Side-chain swaps in a nanobody against a TetR family regulator

The target is a bacterial transcriptional regulator of the TetR family: MASGSYEITDKRILESGKKLFLKNGYERTNLRDLCRAAGVTTGAFYRHFEDKASLFTALVEEAANGLLAKFDRAEEECFDFIGAGNTEEVWRVSSETITAFIHYIYAHFEEFKLILCCSGGTKYSDYIDWLVERELRSTYRMFDLLDQKSVPYHRIAGQELHMILHAYYACLFETVLHDFSREEALDSARSLSEFFSAGWRKILRI

The starting nanobody, numbered sequentially rather than by an antibody scheme: DVQLQASGGGSVQAGGSLRLSCVASQNIGRLFGMGWYRQVPGSQRERVALIFYRGDDYAGSVEGRFTISRDNAKNSIYLQMNNLKPEDSAVYYCRADDFDDYWGQGTQVTVSS

Predicted structure:
Amino acid sequence: MASGSYEITDKRILESGKKLFLKNGYERTNLRDLCRAAGVTTGAFYRHFEDKASLFTALVEEAANGLLAKFDRAEEECFDFIGAGNTEEVWRVSSETITAFIHYIYAHFEEFKLILCCSGGTKYSDYIDWLVERELRSTYRMFDLLDQKSVPYHRIAGQELHMILHAYYACLFETVLHDFSREEALDSARSLSEFFSAGWRKILRI
Amino acid sequence: DVQLQASGGGSVQAGGSLRLSCVASQNIGRLFGMGWYRQVPGSQRERVALIFYRGDDYAGSVEGRFTISRDNAKNSIYLQMNNLKPEDSAVYYCRADDFDDYWGQGTQVTVSS
Repeated sequence: MASGSYEITDKRILESGKKLFLKNGYERTNLRDLCRAAGVTTGAFYRHFEDKASLFTALVEEAANGLLAKFDRAEEECFDFIGAGNTEEVWRVSSETITAFIHYIYAHFEEFKLILCCSGGTKYSDYIDWLVERELRSTYRMFDLLDQKSVPYHRIAGQELHMILHAYYACLFETVLHDFSREEALDSARSLSEFFSAGWRKILRI
Repeated sequence: DVQLQASGGGSVQAGGSLRLSCVASQNIGRLFGMGWYRQVPGSQRERVALIFYRGDDYAGSVEGRFTISRDNAKNSIYLQMNNLKPEDSAVYYCRADDFDDYWGQGTQVTVSS
């Protein structure tokens, strides 16, 4: 028999953690207060989670990894277009991808609020840097493919590439940091996509 | 940097079982994810299974036969492979995601019909 008591206790801990982490942040949330609010003992807590950090991970990991999955699908599509000689389609994929990111972020808004605003003291405080490094690796693979296909472009220095990518994600996540409406976020994303696409075309000469 | 050591490969008859192990050089609770991939010579690596803190994901070809698990105290993940088929023969690689992709050296699995 599946433990209904275990599942009920698990849900109470998750709900208490989410509420308190959103209110006070990860670091300021005391484990005993979290357990008290959930109506569980600390012993019961440790049967479900290894520590407070593990609880935070459980709350956000689906949202965090789901956004990366959308990035990976967009990357594959871009590489397919370049491989087929349709390099111009990369800009359309980029525009569609930022729109998909906003829809996903707003479907998981509280989880992204946790990641971006409440995660100090957890591994998720580095989430933006993680996205930037992943995009940097993807961009170098794209350069290698352009070289392989003899598509002309201008390769820029890694530190410049990092700076521009970081700026892009910082701008994107301003929508969450400042509680934009979904419509405001979509409008901003369209403007950001146009701005950065023009910059990329100029710098990469493609 | 994350260093990964994969082990547990070998030869087995179809229908048999193997258990792969992967030990990480750092606390796996700090990693964004870990998993197993496999590669047949001349082909690209393919995802077999991923593990997160509360979630996992399996390739359709192995779902129901393979089970991924972890032991944070030992900084290890495992892949229990049951009901093995000849098409499961490959080099199996452990992967960790922590800003960069980190890969183990691989361990050979050979399933004879």

All structures and outcomes here are computed predictions, and none has been confirmed by experiment.

1. Phe32Glu appears, in the prediction, strongly detrimental to binding. In the starting design, the first baseline, Phe32 of CDR1 rests against the target's Tyr124 and Trp130. With glutamate there, the nanobody cannot be placed reliably, probably because a charged group is costly to bury against aromatic rings. The swap is dropped.

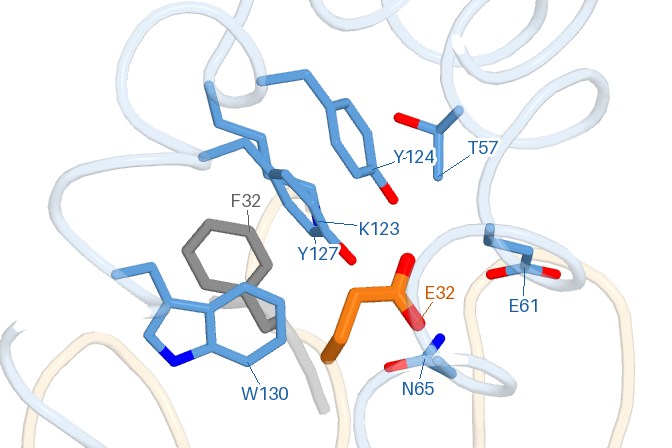
Phe32Glu overlaid on the baseline pose, with the old side chain gray, the new one orange and target residues, including Tyr124 and Trp130, blue. The close-ups each come from a single predicted structure, whose polar contacts are dashed; only those that persist from model to model count as bonds in the text.

2. The expected effect of Phe52Asn with Arg54Lys on affinity is severely detrimental. In CDR2, Phe52 lies against target Asn65, while Arg54 forms a salt bridge to the target's Asp10, hydrogen-bonds to its His48 backbone and touches its Phe49 and Ala58. The variant has no dependable pose. Lysine keeps the charge but lacks arginine's flat array of hydrogen-bond donors, and asparagine gives up the ring; either could be responsible. The baseline stands.

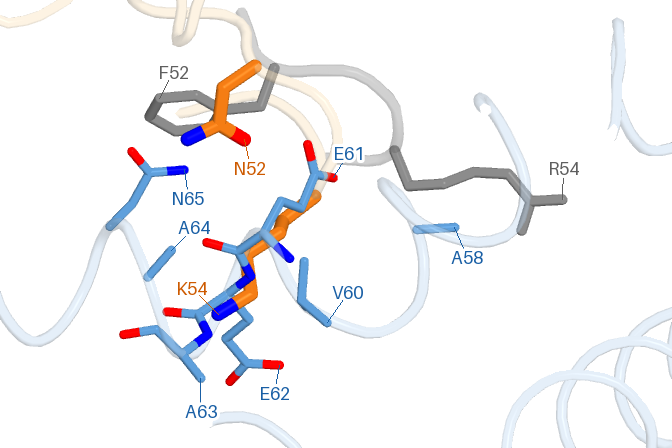
Phe52Asn and Arg54Lys overlaid on the baseline pose, near target Ala58, Glu61 and Asn65.

3. Phe32Leu with Phe52Met is predicted to render the nanobody far less potent at binding the target. Both positions stay hydrophobic but lose the rings that meet target Tyr124, Trp130 and Asn65, and no convincing complex forms. Hydrophobicity alone seems insufficient at one or both sites. Neither swap is kept.

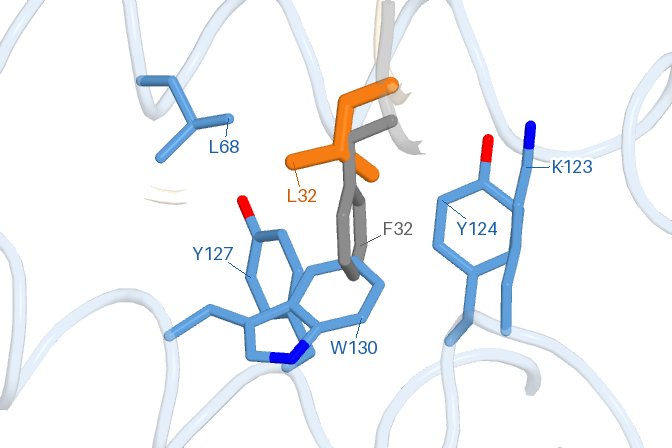
Phe32Leu beside target Tyr124, Tyr127 and Trp130.

4. Introduced into the baseline, Phe52Lys and Tyr53His produce a large loss in modelled binding. Tyr53 of CDR2 nestles among the target's Phe49, Ser54, Thr57 and Ala58 and hydrogen-bonds to its Glu50 backbone. Histidine may be too short to do the same, and lysine puts a charge where a ring was. The variant's placement is too uncertain to separate these causes, and both swaps are discarded.

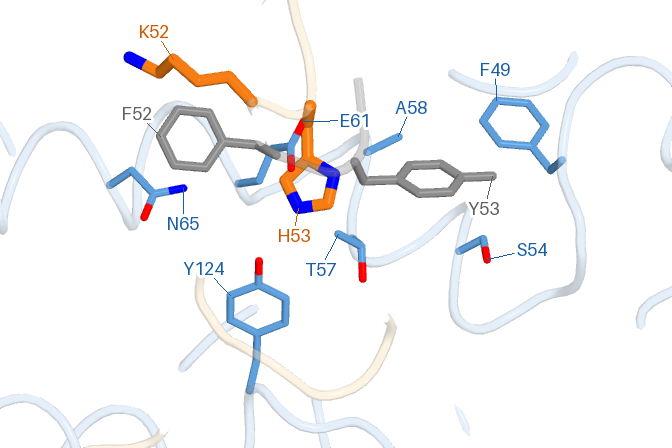
Phe52Lys and Tyr53His overlaid on the baseline pose, with target Phe49, Thr57 and Asn65.

5. Introduce Gly55Asn and Asp100Trp, and what you get is a steep decline in predicted binding. Gly55 of CDR2 bonds through its backbone to target Glu61, and Asp100 of CDR3 pairs with target Arg137. Asparagine might strain a loop that suits glycine, while tryptophan trades charge for bulk, but no trustworthy pose emerges to show either effect. The baseline is unchanged.

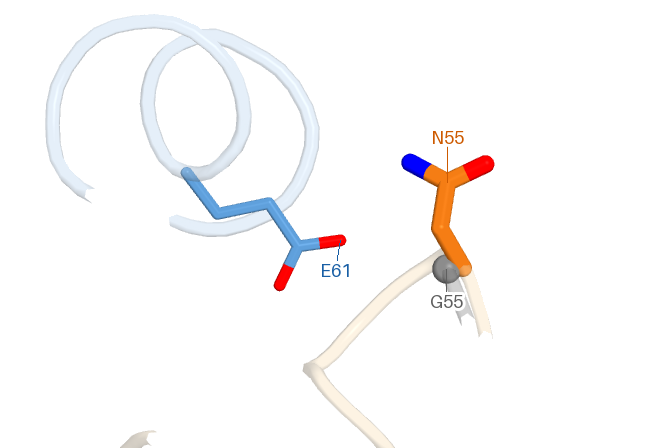
Gly55Asn overlaid on the baseline pose, next to target Glu61.

6. Asp97Pro appears detrimental to computed binding. This CDR3 aspartate touches and hydrogen-bonds to target Trp130 and forms a salt bridge with target Arg134. Proline can make neither polar contact and also restricts the backbone, either of which may explain why the variant finds no clear position. Aspartate stays.

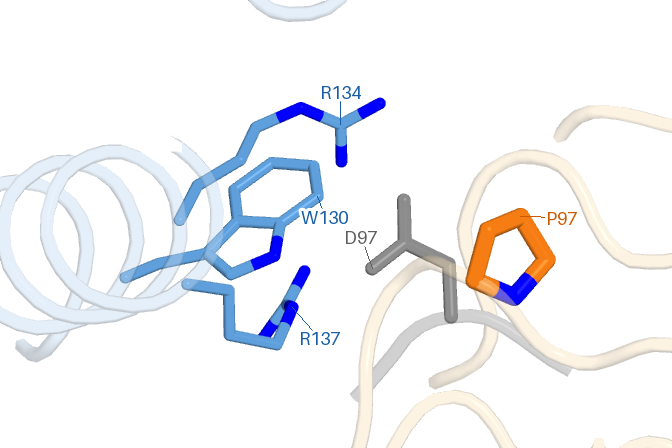
Asp97Pro overlaid on the baseline pose, with target Trp130, Arg134 and Arg137.

7. The predicted effect of Tyr53Asn on affinity is strongly detrimental, and the complex is no longer well defined. Unlike variant 4, this isolates nanobody position 53. Asparagine is probably too small to cover target Ser54, Thr57 and Ala58 while reaching the target's Glu50 backbone. Tyrosine is retained.

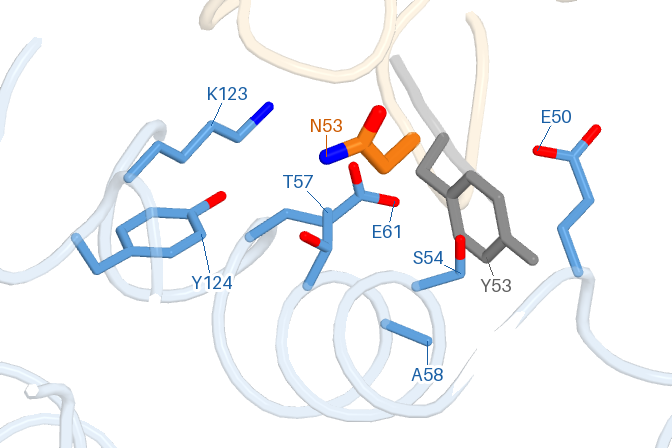
Tyr53Asn overlaid on the baseline pose, among target Glu50, Ser54, Thr57 and Ala58.

8. Phe99Met is expected to render the nanobody more potent at binding the target. In CDR3, phenylalanine contacts target Asp126, Asp129, Trp130 and Glu133. Methionine keeps only Asp129 and Trp130 of these, along with the backbone hydrogen bond to target Arg137. The contacts do not explain the gain, though a flexible chain may fit this surface more easily. This variant becomes the baseline.

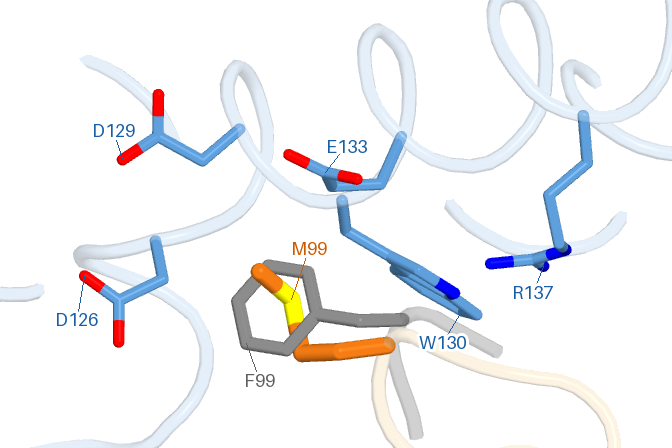
Phe99Met with target Asp126, Asp129, Trp130, Glu133 and Arg137.

9. Introduced into that baseline, Asp100Gly produces a loss in predicted binding. The packing and salt bridge with target Arg137 disappear, and the nanobody adopts a different pose in which its Gly100 only grazes target Ala157. In this sequence, the aspartate seems to help hold CDR3 in place. The swap is not kept.

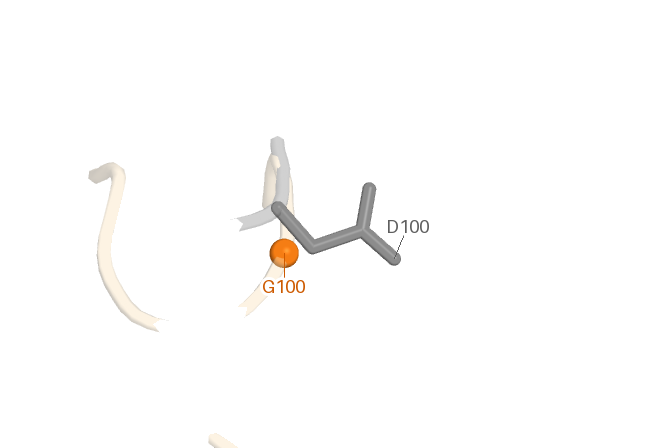
Asp100Gly with the baseline nanobody overlaid on the new pose and no target residue near enough to draw.

10. Introduce Gly29Asn and Asp101Glu, and the result is an improvement in modelled binding. Asn29 of CDR1 preserves a backbone hydrogen bond to target Lys123 and adds a hydrogen bond to target Glu50. In CDR3, Glu101 only brushes target Arg137 and Arg141, giving up the salt bridge to the former. Elsewhere in the nanobody, Tyr53 recovers its bond to the target's Glu50 backbone, the Asp98 backbone bonds to target Trp130, and Asp97 lets go of target Trp130 and Arg134. Neither swap can be credited alone, and both enter the baseline.

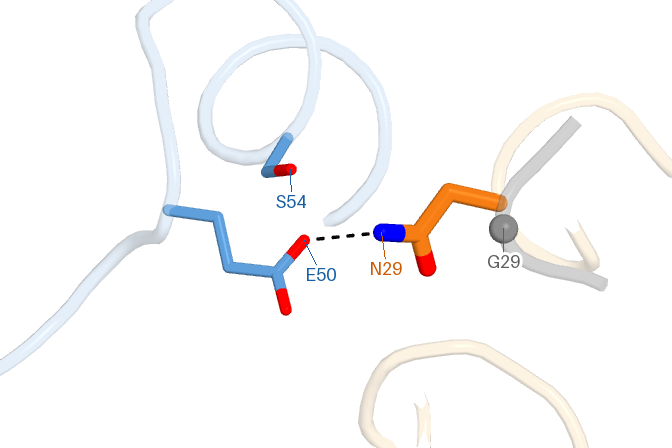
Gly29Asn beside target Glu50 and Ser54.

11. Phe32Tyr with Tyr53Phe appears highly detrimental to predicted binding. One hydroxyl is added to the ring facing target Lys123, Tyr124 and Trp130, and another is removed from the residue that bonds to the target's Glu50 backbone. No credible pose remains. Crowding at the first site or a lost hydrogen bond at the second could account for this, and both swaps are dropped.

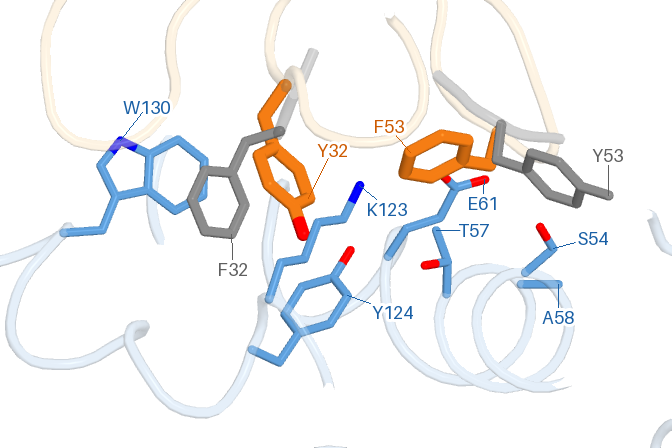
Phe32Tyr and Tyr53Phe overlaid on the baseline pose, with target Ser54, Thr57, Tyr124 and Trp130.

12. The computed effect of Phe32Ile with Gly33Glu on affinity is beneficial. Isoleucine keeps only the contact with target Trp130, while glutamate, at a CDR1 position with no consistent partner before, forms a salt bridge to target Arg134. In CDR3, Asp97 now pairs with target Arg134 and Arg137, Asp100 loses its bridge to the latter, and Asp98 loses its backbone bond to target Trp130. Nanobody Arg95 also comes near target Arg137. Better charge pairing plausibly outweighs the reduced packing, although the swaps are not tested separately. Both are carried forward.

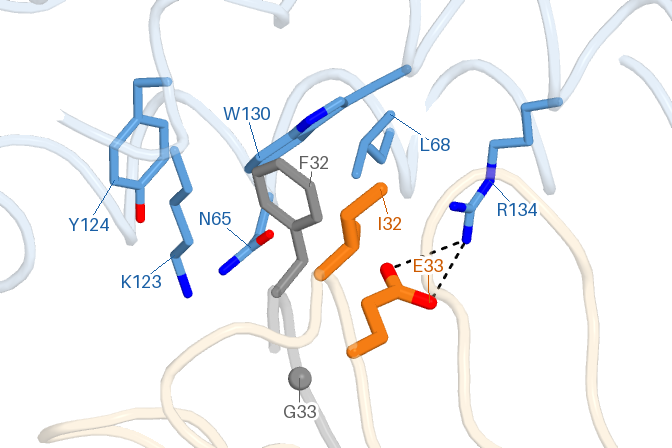
Phe32Ile and Gly33Glu with target Tyr124, Trp130 and Arg134.

13. Tyr58Leu with Arg95Trp is predicted to make the nanobody a much weaker binder. Tyr58 of CDR2 has no lasting target contact, and Arg95 of CDR3 sits near the like charges of target Arg134 and Arg137. Removing that repulsion might seem helpful, yet the variant has no reliable pose. The contacts offer no explanation; either residue may support the nanobody's own loops. The baseline stands.

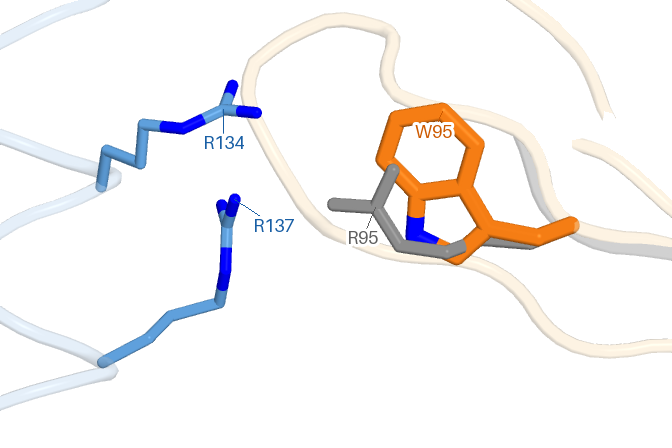
Arg95Trp overlaid on the baseline pose, near target Arg134 and Arg137.

14. Introduced into the baseline, Leu31Gly and Arg54Lys produce a large loss in expected binding, leaving the pose unresolved. Leu31 bonds through its backbone to target Lys123, which glycine could also do, though it may loosen CDR1. Lysine again puts the contacts with target Asp10 and His48 at risk. Both variants carrying Arg54Lys fare badly, which implicates it without isolating it. Neither swap is retained.

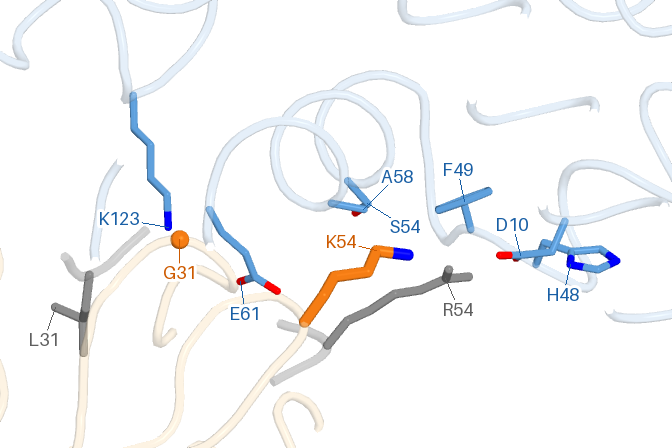
Leu31Gly and Arg54Lys overlaid on the baseline pose, with target Asp10, His48, Phe49 and Lys123.

15. Introduce Asp56Thr and Asp100Gly, and what you get is an improvement in predicted binding. Position 56 of CDR2 has no stable target contact before or after. Nanobody Asp100, no longer in a salt bridge, lies near the like charge of target Glu133; glycine only skims that residue and target Arg137. Nanobody Met99 gains packing against target Glu133 and loses its backbone bond to target Arg137. The swap that removes an attraction in variant 9 may therefore relieve a repulsion here, although Asp56Thr could also be responsible. Both are kept.

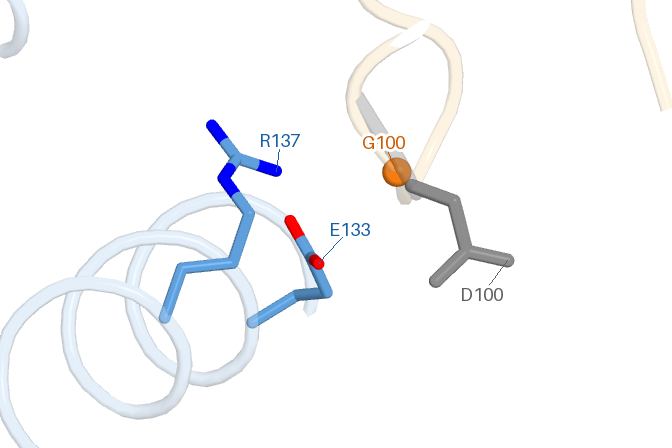
Asp100Gly beside target Glu133 and Arg137.

The best design overall carries Gly29Asn, Phe32Ile, Gly33Glu, Asp56Thr, Phe99Met, Asp100Gly and Asp101Glu, and is predicted to bind far better than the starting nanobody: DVQLQASGGGSVQAGGSLRLSCVASQNINRLIEMGWYRQVPGSQRERVALIFYRGTDYAGSVEGRFTISRDNAKNSIYLQMNNLKPEDSAVYYCRADDMGEYWGQGTQVTVSS

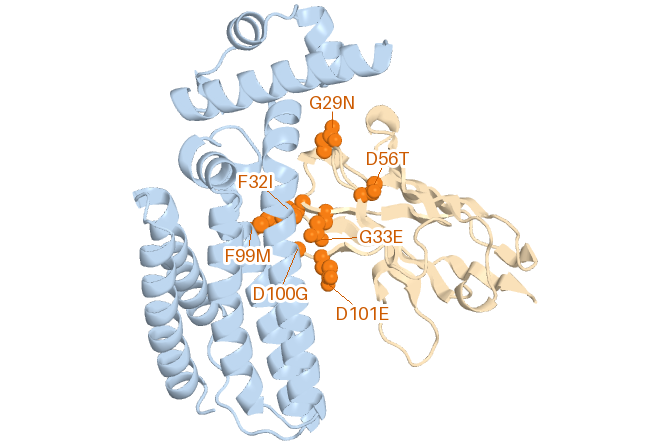
The final complex, with the target pale blue, the nanobody pale orange and side chains that differ from the start as orange spheres.

Against this target, the predictions favor an intact CDR2 core: Phe52 against target Asn65, Tyr53 with both ring and hydroxyl by target Glu50 to Ala58, Arg54 paired with target Asp10, and Gly55 bonding to target Glu61. Of these, only Tyr53 is tested alone. They also favor nonpolar side chains at nanobody positions 32 and 99 against target Trp130, acids at 33 and 97 facing the target's Arg134 and Arg137 patch, and asparagine at 29 to reach target Glu50.

They disfavor glutamate at nanobody position 32, a small polar residue at 53, proline at 97, and the pairing of Tyr58Leu with Arg95Trp. At position 100 the preference seems to depend on context: an acid is favored while it pairs with target Arg137, and becomes dispensable once that bridge is gone and it sits beside target Glu133.